How does a small protein grip a surface that mixes exposed greasy side chains with positive charges and polar backbone groups? It must cover the first without stranding the others away from water. That is the problem posed by this site on a thioredoxin-dependent peroxiredoxin from a Flavobacteriaceae bacterium.

The target sequence: MLNLGDKVEEFEGFNQDGRKVKLSDYLDKNLILFFYPKASTPGCTLEACNLSEHFEDFQKKGYNVLGVSADSVERQKKFKEKFNLSYDLIADVDKKIIDQFGVFGEKQFMGKTHMGIYRTTFVISKQSVITQRIDKVKTKEHHSQIQIE

The starting design, a helical minibinder of 92 residues: SRILRRYRRILSRLGRDDISPRERRRLLRRLRRLLEDSPPDNLSDDEMEEFEDFYFYVVEKIDSYDDFSGRATRQDRRAYRAFMRFAERHYN

Backbone model:
């Protein structure tokens, strides 16, 4: 898993509209990059909506927001539209970006194991360096966990 | 099945606006216990993520003391309906 001080290499993917985007497209500002297990589930919805409610404040303070999951373009579009999310979502179906950040692996739940995306948020500077990593997301108040500046 | 009937009963009541905050908390705790005691077998990784996400949604609702002052939200009702469809697929 990438950590504080790591340089993030350029990546590309397709957003919710099927448009090809790159990491550098979002680094005109600092970037809040959050990984979520599955679009439109209740917990992921709380997290995404919380960040969307604070999106304009993040923008004023020099931060973009970008969400990533392995959901299809169509699922990401439905997720964004249904909940009126203010920022782009990447459909990382092949998990190339997810694997680059090291946020996919074995999870244990109720005595069983499964493979899944770790709910993780990275803050990335305009110079493409990780300045914060949040491993224990509080979905209803996630905005308050992010250190601005 | 018996498990499906229990889910249907609990989730239907949680969607109502005419239950007290205390009764709502009690129903959420019963739902959590049912999820813990009777997880479905043979779920794919994606299905496990869906089940796990709903479980922690319920846990967060229980822990949110101030959220018991009002009616079930539109989001709550969506979550309950989505889980009922999930349960109908996986609990025969």
């Amino acid at each position: 898993m990438l950590n504080l001080g790591d340089k993030v290499e350029e990546f590309e993917g397709f957003n919710q509209d099927g448009r090809k985007v790159k990491l550098s497209d979002y680094l005109d500002k600092n970037l809040i990059l959050f990984f979520y297990p599955k679009a439109s589930t209740p917990g992921c919805t709380l997290e995404a909506c919380n960040l969307s409610e604070h999106f304009e404040d993040f923008q004023k303070k020099g931060y973009n927001v970008l969400g990533v999951s392995a959901d299809s373009v169509e699922r990401q579009k439905k997720f964004k539209e249904k909940f009126n999310l203010s920022y782009d979502l990447i459909a990382d179906v092949d998990k190339k970006i997810i694997d680059q950040f090291g946020v996919f692996g074995e999870k244990q739940f109720m005595g069983k194991t499964h493979m899944g995306i770790y709910r993780t948020t990275f803050v990335i500077s305009k110079q493409s360096v990780i300045t914060q990593r949040i491993d224990k997301v509080k979905t209803k108040e996630h905005h308050s966990q992010i250190q601005i500046e | 099945s018996r498990i499906l009937r229990r889910y249907r009963r609990i989730l239907s009541r949680l969607g109502r606006d005419d239950i007290s905050p205390r009764e709502r908390r009690r129903l959420l705790r019963r739902l959590r216990r049912l999820l813990e005691d009777s997880p479905p077998d043979n779920l794919s990784d994606d299905e496990m993520e869906e089940f796990e996400d709903f479980y922690f949604y319920v846990v967060e609702k229980i822990d949110s003391y101030d959220d018991f002052s009002g009616r079930a939200t539109r989001q709550d009702r969506r979550a309950y309906r989505a889980f009922m469809r999930f349960a109908e697929r996986h609990y025969n």

Every structure and every effect on binding here is a computer prediction, not a measurement. Each candidate carries mutations in the binder and is compared with the baseline, the best design so far.

What happens with D53S, in helix 3? Predicted binding is weaker. The binder's Asp53 forms a salt bridge with the target's Arg119, rests against Thr41 and Pro42, and hydrogen-bonds to Thr41 and the backbone of Gly43 and Cys44. Serine is shorter and uncharged, so it probably cannot sustain that network, though the candidate cannot be placed reliably on the target. Aspartate stays.

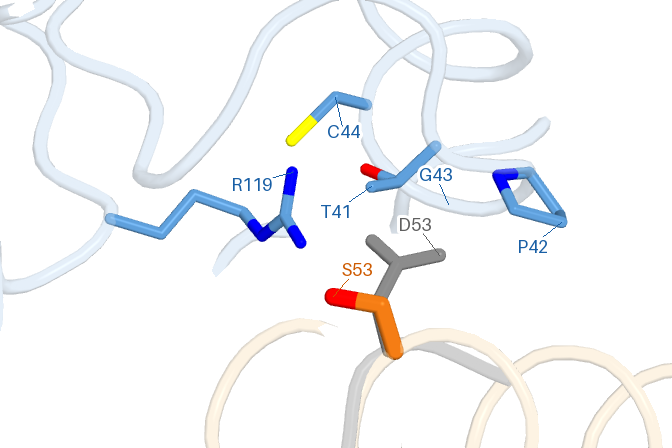
D53S overlaid on the baseline pose near target Thr41, Pro42, Gly43, Cys44 and Arg119, with the old side chain gray, the new one orange and target residues blue. In every panel, a dashed line is a polar contact in that particular model; some don't hold up in repeat predictions, and the text doesn't count them.

How does helix 3 take D45G/E50G/Y55P? Computed binding goes down sharply, and the set is dropped. In the baseline, binder Asp45 lies against target Met115, Glu50 grazes target Thr41, and Tyr55 covers target Phe109 and Met110. No dependable arrangement emerges for the candidate. Glycine loosens a helix and proline interrupts its hydrogen bonding, so the helix itself may suffer, but no single mutation can be blamed.

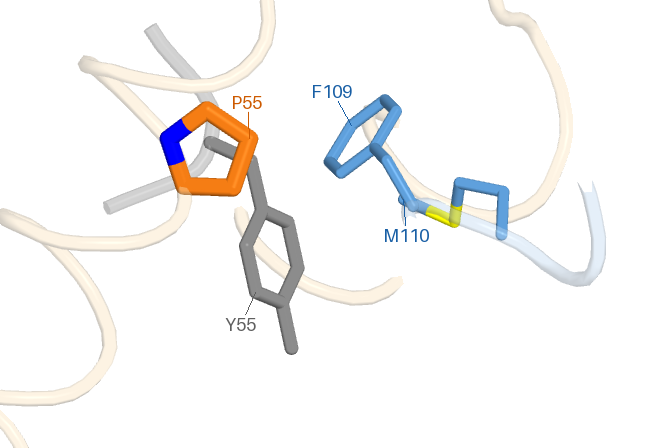
Y55P with target Phe109 and Met110.

What does one added hydroxyl do, in F54Y on helix 3? The modelled interface deteriorates. Binder Phe54 only brushes target Pro42, whereas Tyr54 meets target Phe109, with the whole binder sitting differently. The hydroxyl may be hard to accommodate in the original arrangement, and phenylalanine is kept.

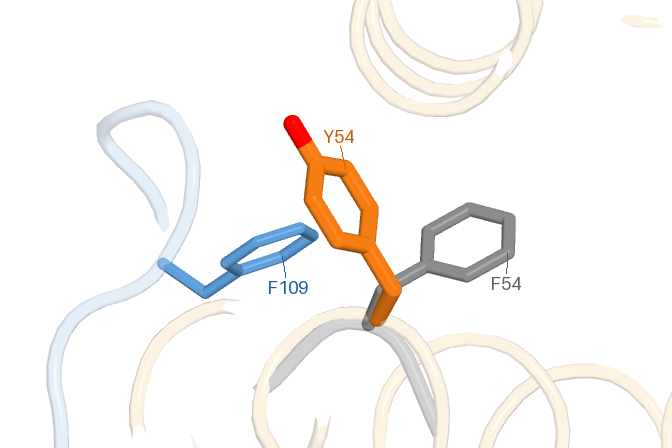
F54Y with target Phe109, the old binder overlaid on the new pose.

What about D41S/E49Q/Q75H, spread over a loop, helix 3 and helix 4? Computed binding goes down. Ser41 and Gln49 make no lasting contact, giving up salt bridges to target Lys112 and Lys107 respectively. The binder also shifts: Gln75 skims target Pro42, Thr45 and Leu46, but His75 lies against Phe109, Met110 and Lys112 and hydrogen-bonds to the Phe109 backbone. The new contacts apparently do not repay the losses, and the baseline stands.

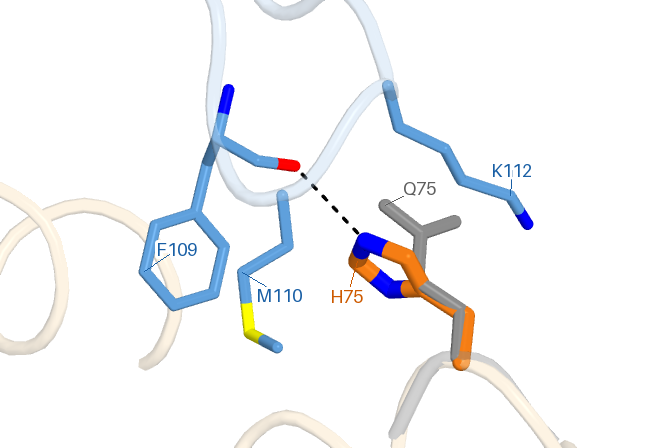
Q75H with target Phe109, Met110 and Lys112, the old binder overlaid on the new pose.

Where does E50K/Y55F/D67E, in helix 3 and the following loop, lead? To weaker predicted binding, so it is set aside. The mutations reverse a charge near target Thr41, take the hydroxyl off the ring covering target Phe109 and Met110, and lengthen the acid paired with target Lys140. Any of these could matter, and the candidate's placement is too uncertain to say which.

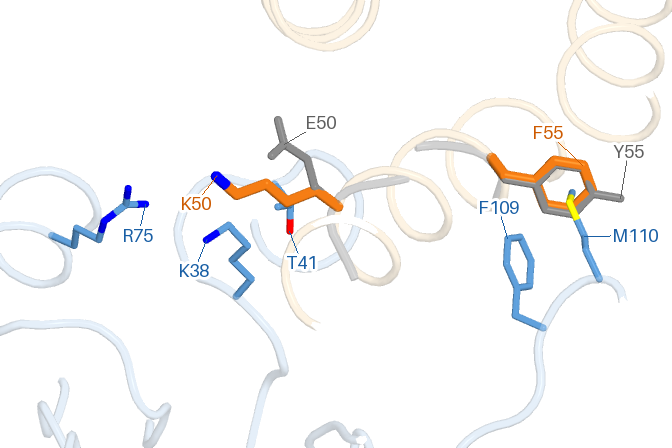
Y55F and E50K overlaid on the baseline pose, with target residues including Lys38, Thr41, Phe109 and Met110.

Does M48R, in helix 3, change anything? Computed binding stays about level. Binder Met48 touches target Phe109 and His114; arginine keeps only His114, and binder Asp45 slips off target Met115. The position seems to have some latitude, perhaps because arginine also has a long hydrocarbon stem. With nothing gained, methionine remains.

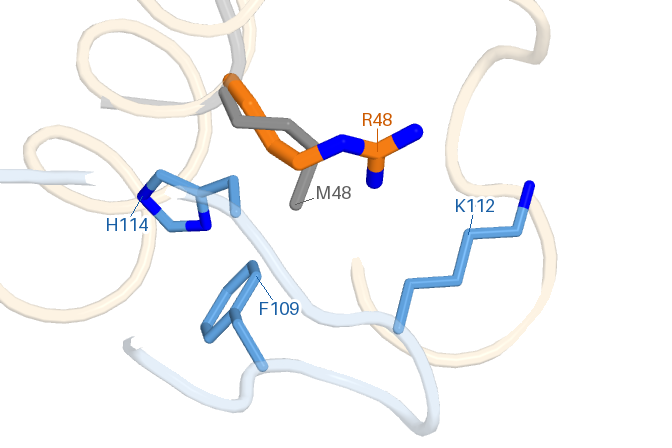
M48R with target Phe109, Lys112 and His114.

What follows from D53W/Q75P/R78H, across helices 3 and 4? The modelled interface deteriorates badly, with no trustworthy placement, and the baseline is unchanged. Tryptophan puts a bulky neutral ring where a small acid pairs with target Arg119, proline may distort helix 4, and histidine replaces an arginine beside target Lys82. The result agrees with D53S in suggesting that Asp53 matters, although the three effects cannot be separated.

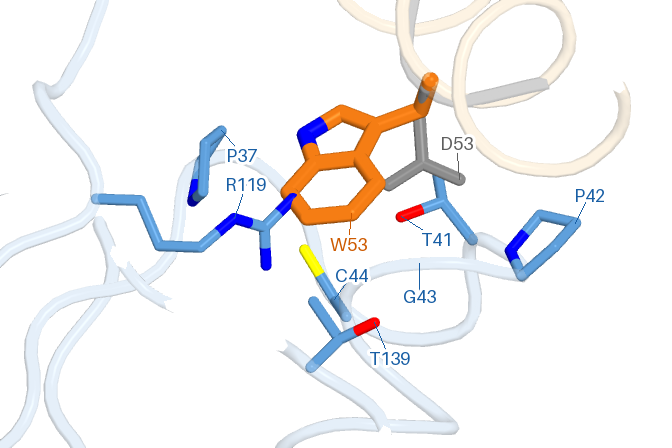
D53W overlaid on the baseline pose, with target residues including Thr41, Pro42, Cys44 and Arg119.

And if a loop acid grows by one carbon, as in D41E? Predicted binding is much the same. Glu41 loses the salt bridge that Asp41 makes with target Lys112, while binder Arg78 moves its packing from target Lys82 to Phe83. That bridge is probably worth little, as is common where water competes for the charges. The mutation is not carried forward.

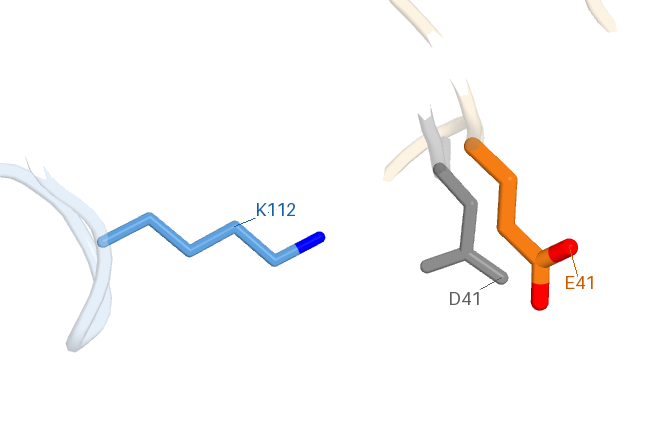
D41E with target Lys112.

How does R78Y, in helix 4, fare? Computed binding goes up greatly, and this becomes the baseline. Binder Arg78 holds its positive charge close to target Lys82, also positive. Tyr78 instead lies against Lys82 and Phe83 and hydrogen-bonds to the backbone of target Ser40. The likely gain is that one residue relieves repulsion, supplies an aromatic face and anchors its hydroxyl. Elsewhere, binder Asp45, Phe54 and Gln75 settle onto target His114, Pro42 and Leu46 respectively, while the Asp41 salt bridge disappears.

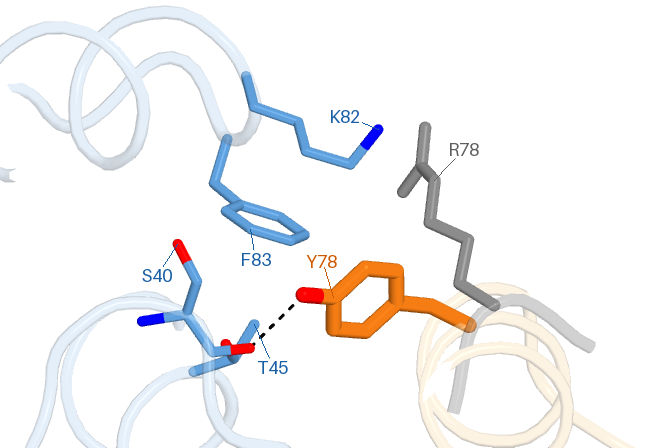
R78Y with target Ser40, Thr45, Lys82 and Phe83.

What comes of D45E, in helix 3? The modelled interface holds about steady. Binder Asp45 rests on target His114 and Met115, whereas Glu45 scarcely reaches Met115, and binder Glu49 loses its packing against target Lys107. These losses seem too minor to register, and Asp45 is retained.

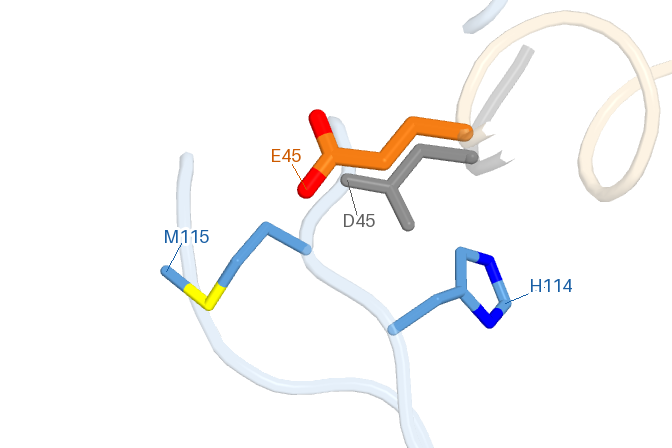
D45E with target His114 and Met115.

What does E49Q/Q75H/D76E do in helices 3 and 4? Predicted binding is stronger, and all three mutations join the baseline. Binder Glu49 pairs with target Lys107 and hydrogen-bonds to His114; Gln49 instead sits on Gly116 and bonds to the Ile117 backbone, a role that suits a neutral amide. His75 keeps a contact with target Cys49 but loses Leu46, and Glu76 makes no persistent contact. Binder Asp45 gains a hydrogen bond to the backbone of target Met115, and binder Lys61 no longer crowds the like-charged target Lys140.

The backbone bonds may explain the gain, but credit belongs to the set. E49Q and Q75H also appear in an earlier, weaker candidate, with D41S and without Tyr78 or Glu76, so context appears to count.

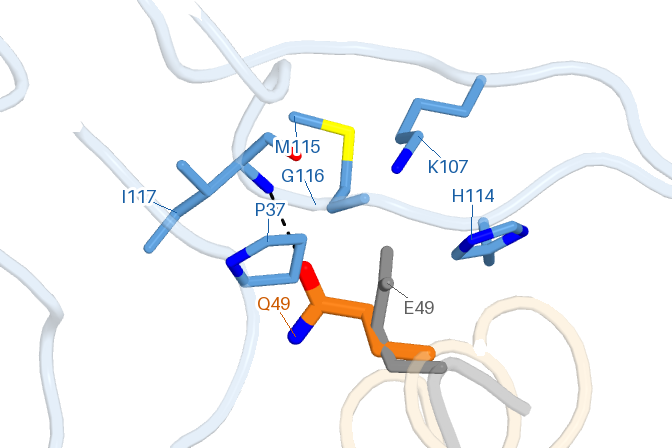
E49Q with target Pro37, Lys107, His114, Met115, Gly116 and Ile117.

What is the effect of E36R/M48K/Y55Q, in helices 2 and 3? Computed binding goes down steeply, and none is kept. Lys48 preserves methionine's contacts with target Phe109 and His114. However, Arg36 only grazes target Met110, on which Glu36 rests, and Gln55 hardly reaches the Phe109 and Met110 that tyrosine covers. Binder Phe51 and Phe56 also lose contacts with that pair. Uncovering this hydrophobic patch is a plausible cause, despite new contacts from binder Pro39 and Phe56.

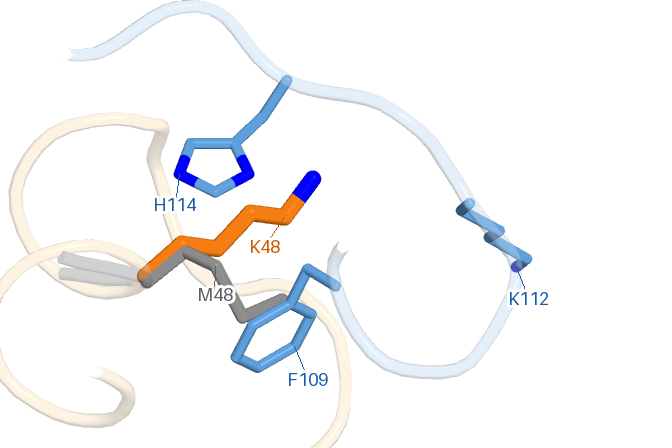
M48K with target Phe109, Lys112 and His114.

How about D45A/Y55Q/Y78H, in helices 3 and 4? Predicted binding is far weaker, so the baseline holds. Ala45 loses the hydrogen bond to target Met115 and most of the packing there, and Gln55 merely skims target Phe109. His78 keeps no steady contact, where Tyr78 engages target Ser40, Thr45, Lys82 and Phe83. Both candidates containing Y55Q fall a long way, which points to the ring at position 55 without isolating it.

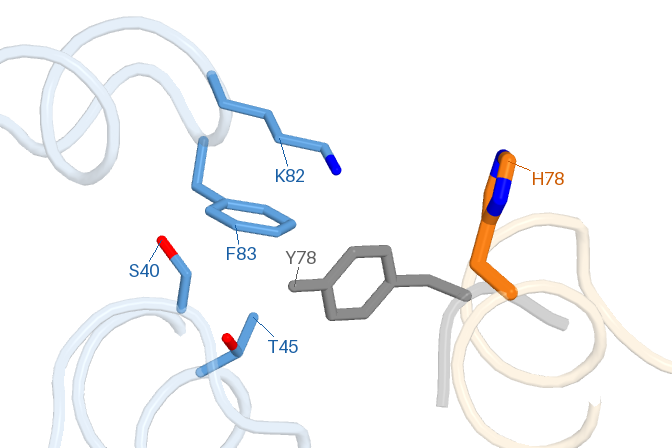
Y78H with target Ser40, Thr45, Lys82 and Phe83.

What if a small residue in helix 4 becomes a large one, with A82Y? The modelled interface improves, and the mutation is adopted. Binder Ala82 has no regular contact with the target, while Tyr82 lies across target Ser40, Thr41 and Pro42. The ring probably fills unused space beside the segment that binder Asp53 and Tyr78 already hold.

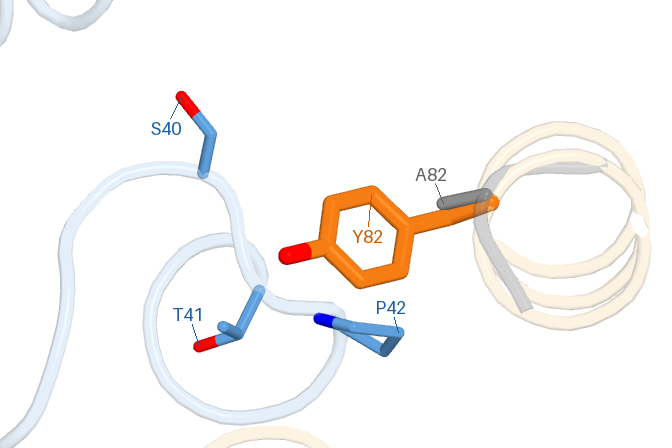
A82Y with target Ser40, Thr41 and Pro42.

Does I3L, in helix 1, make a difference? Computed binding is essentially unchanged. Neither residue keeps contact with the target, and the two are alike in size and greasiness, which fits the result. Isoleucine stays.

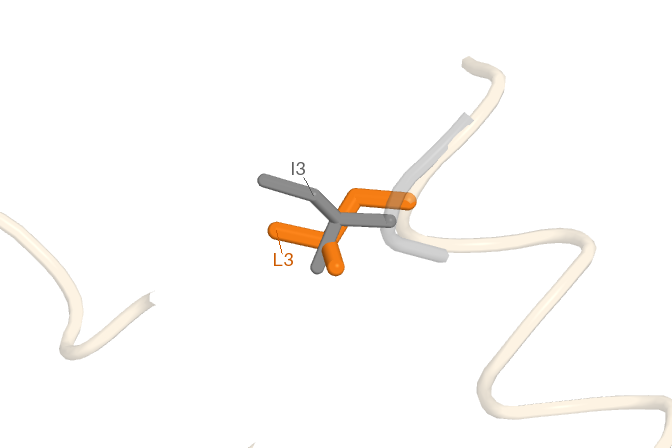
I3L, with no target residue near enough to draw.

The best design overall carries E49Q/Q75H/D76E/R78Y/A82Y. Its predicted binding is far stronger than that of the starting design, and its interface is modelled with confidence.

Its sequence: SRILRRYRRILSRLGRDDISPRERRRLLRRLRRLLEDSPPDNLSDDEMQEFEDFYFYVVEKIDSYDDFSGRATRHERYAYRYFMRFAERHYN

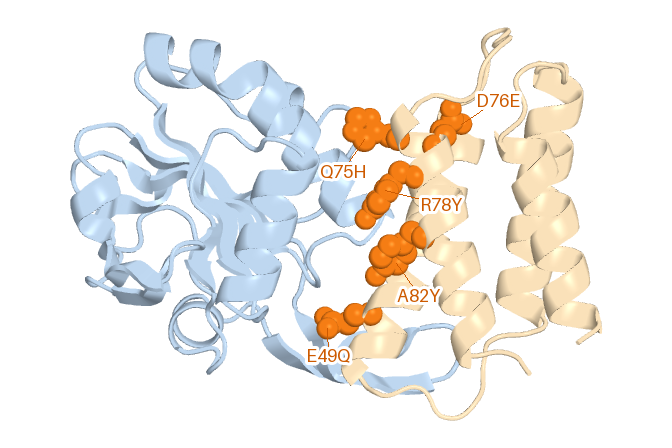
The whole final complex, with the target pale blue, the binder pale orange and side chains that differ from the start as orange spheres.

So what does this target want from a binder? The predictions favor a small acid at binder position 53, paired with target Arg119 and hydrogen-bonded into the stretch from Thr41 to Cys44. They favor aromatic cover for target Phe109 and Met110, supplied here by binder Phe51, Tyr55 and Phe56. The clearest individual gains come from tyrosines in helix 4, one at position 78 against target Lys82 and Phe83, and one at 82 over target Ser40 to Pro42. Binder Asp45 and Gln49 add hydrogen bonds to the backbone of target Met115 and Ile117, though the evidence for these comes from combined mutations.

The predictions disfavor replacing binder Asp53, adding a hydroxyl to binder Phe54, and holding a positive charge beside target Lys82. Less directly, they warn against losing the ring at binder position 55 and against putting proline or glycine into the contacting helices.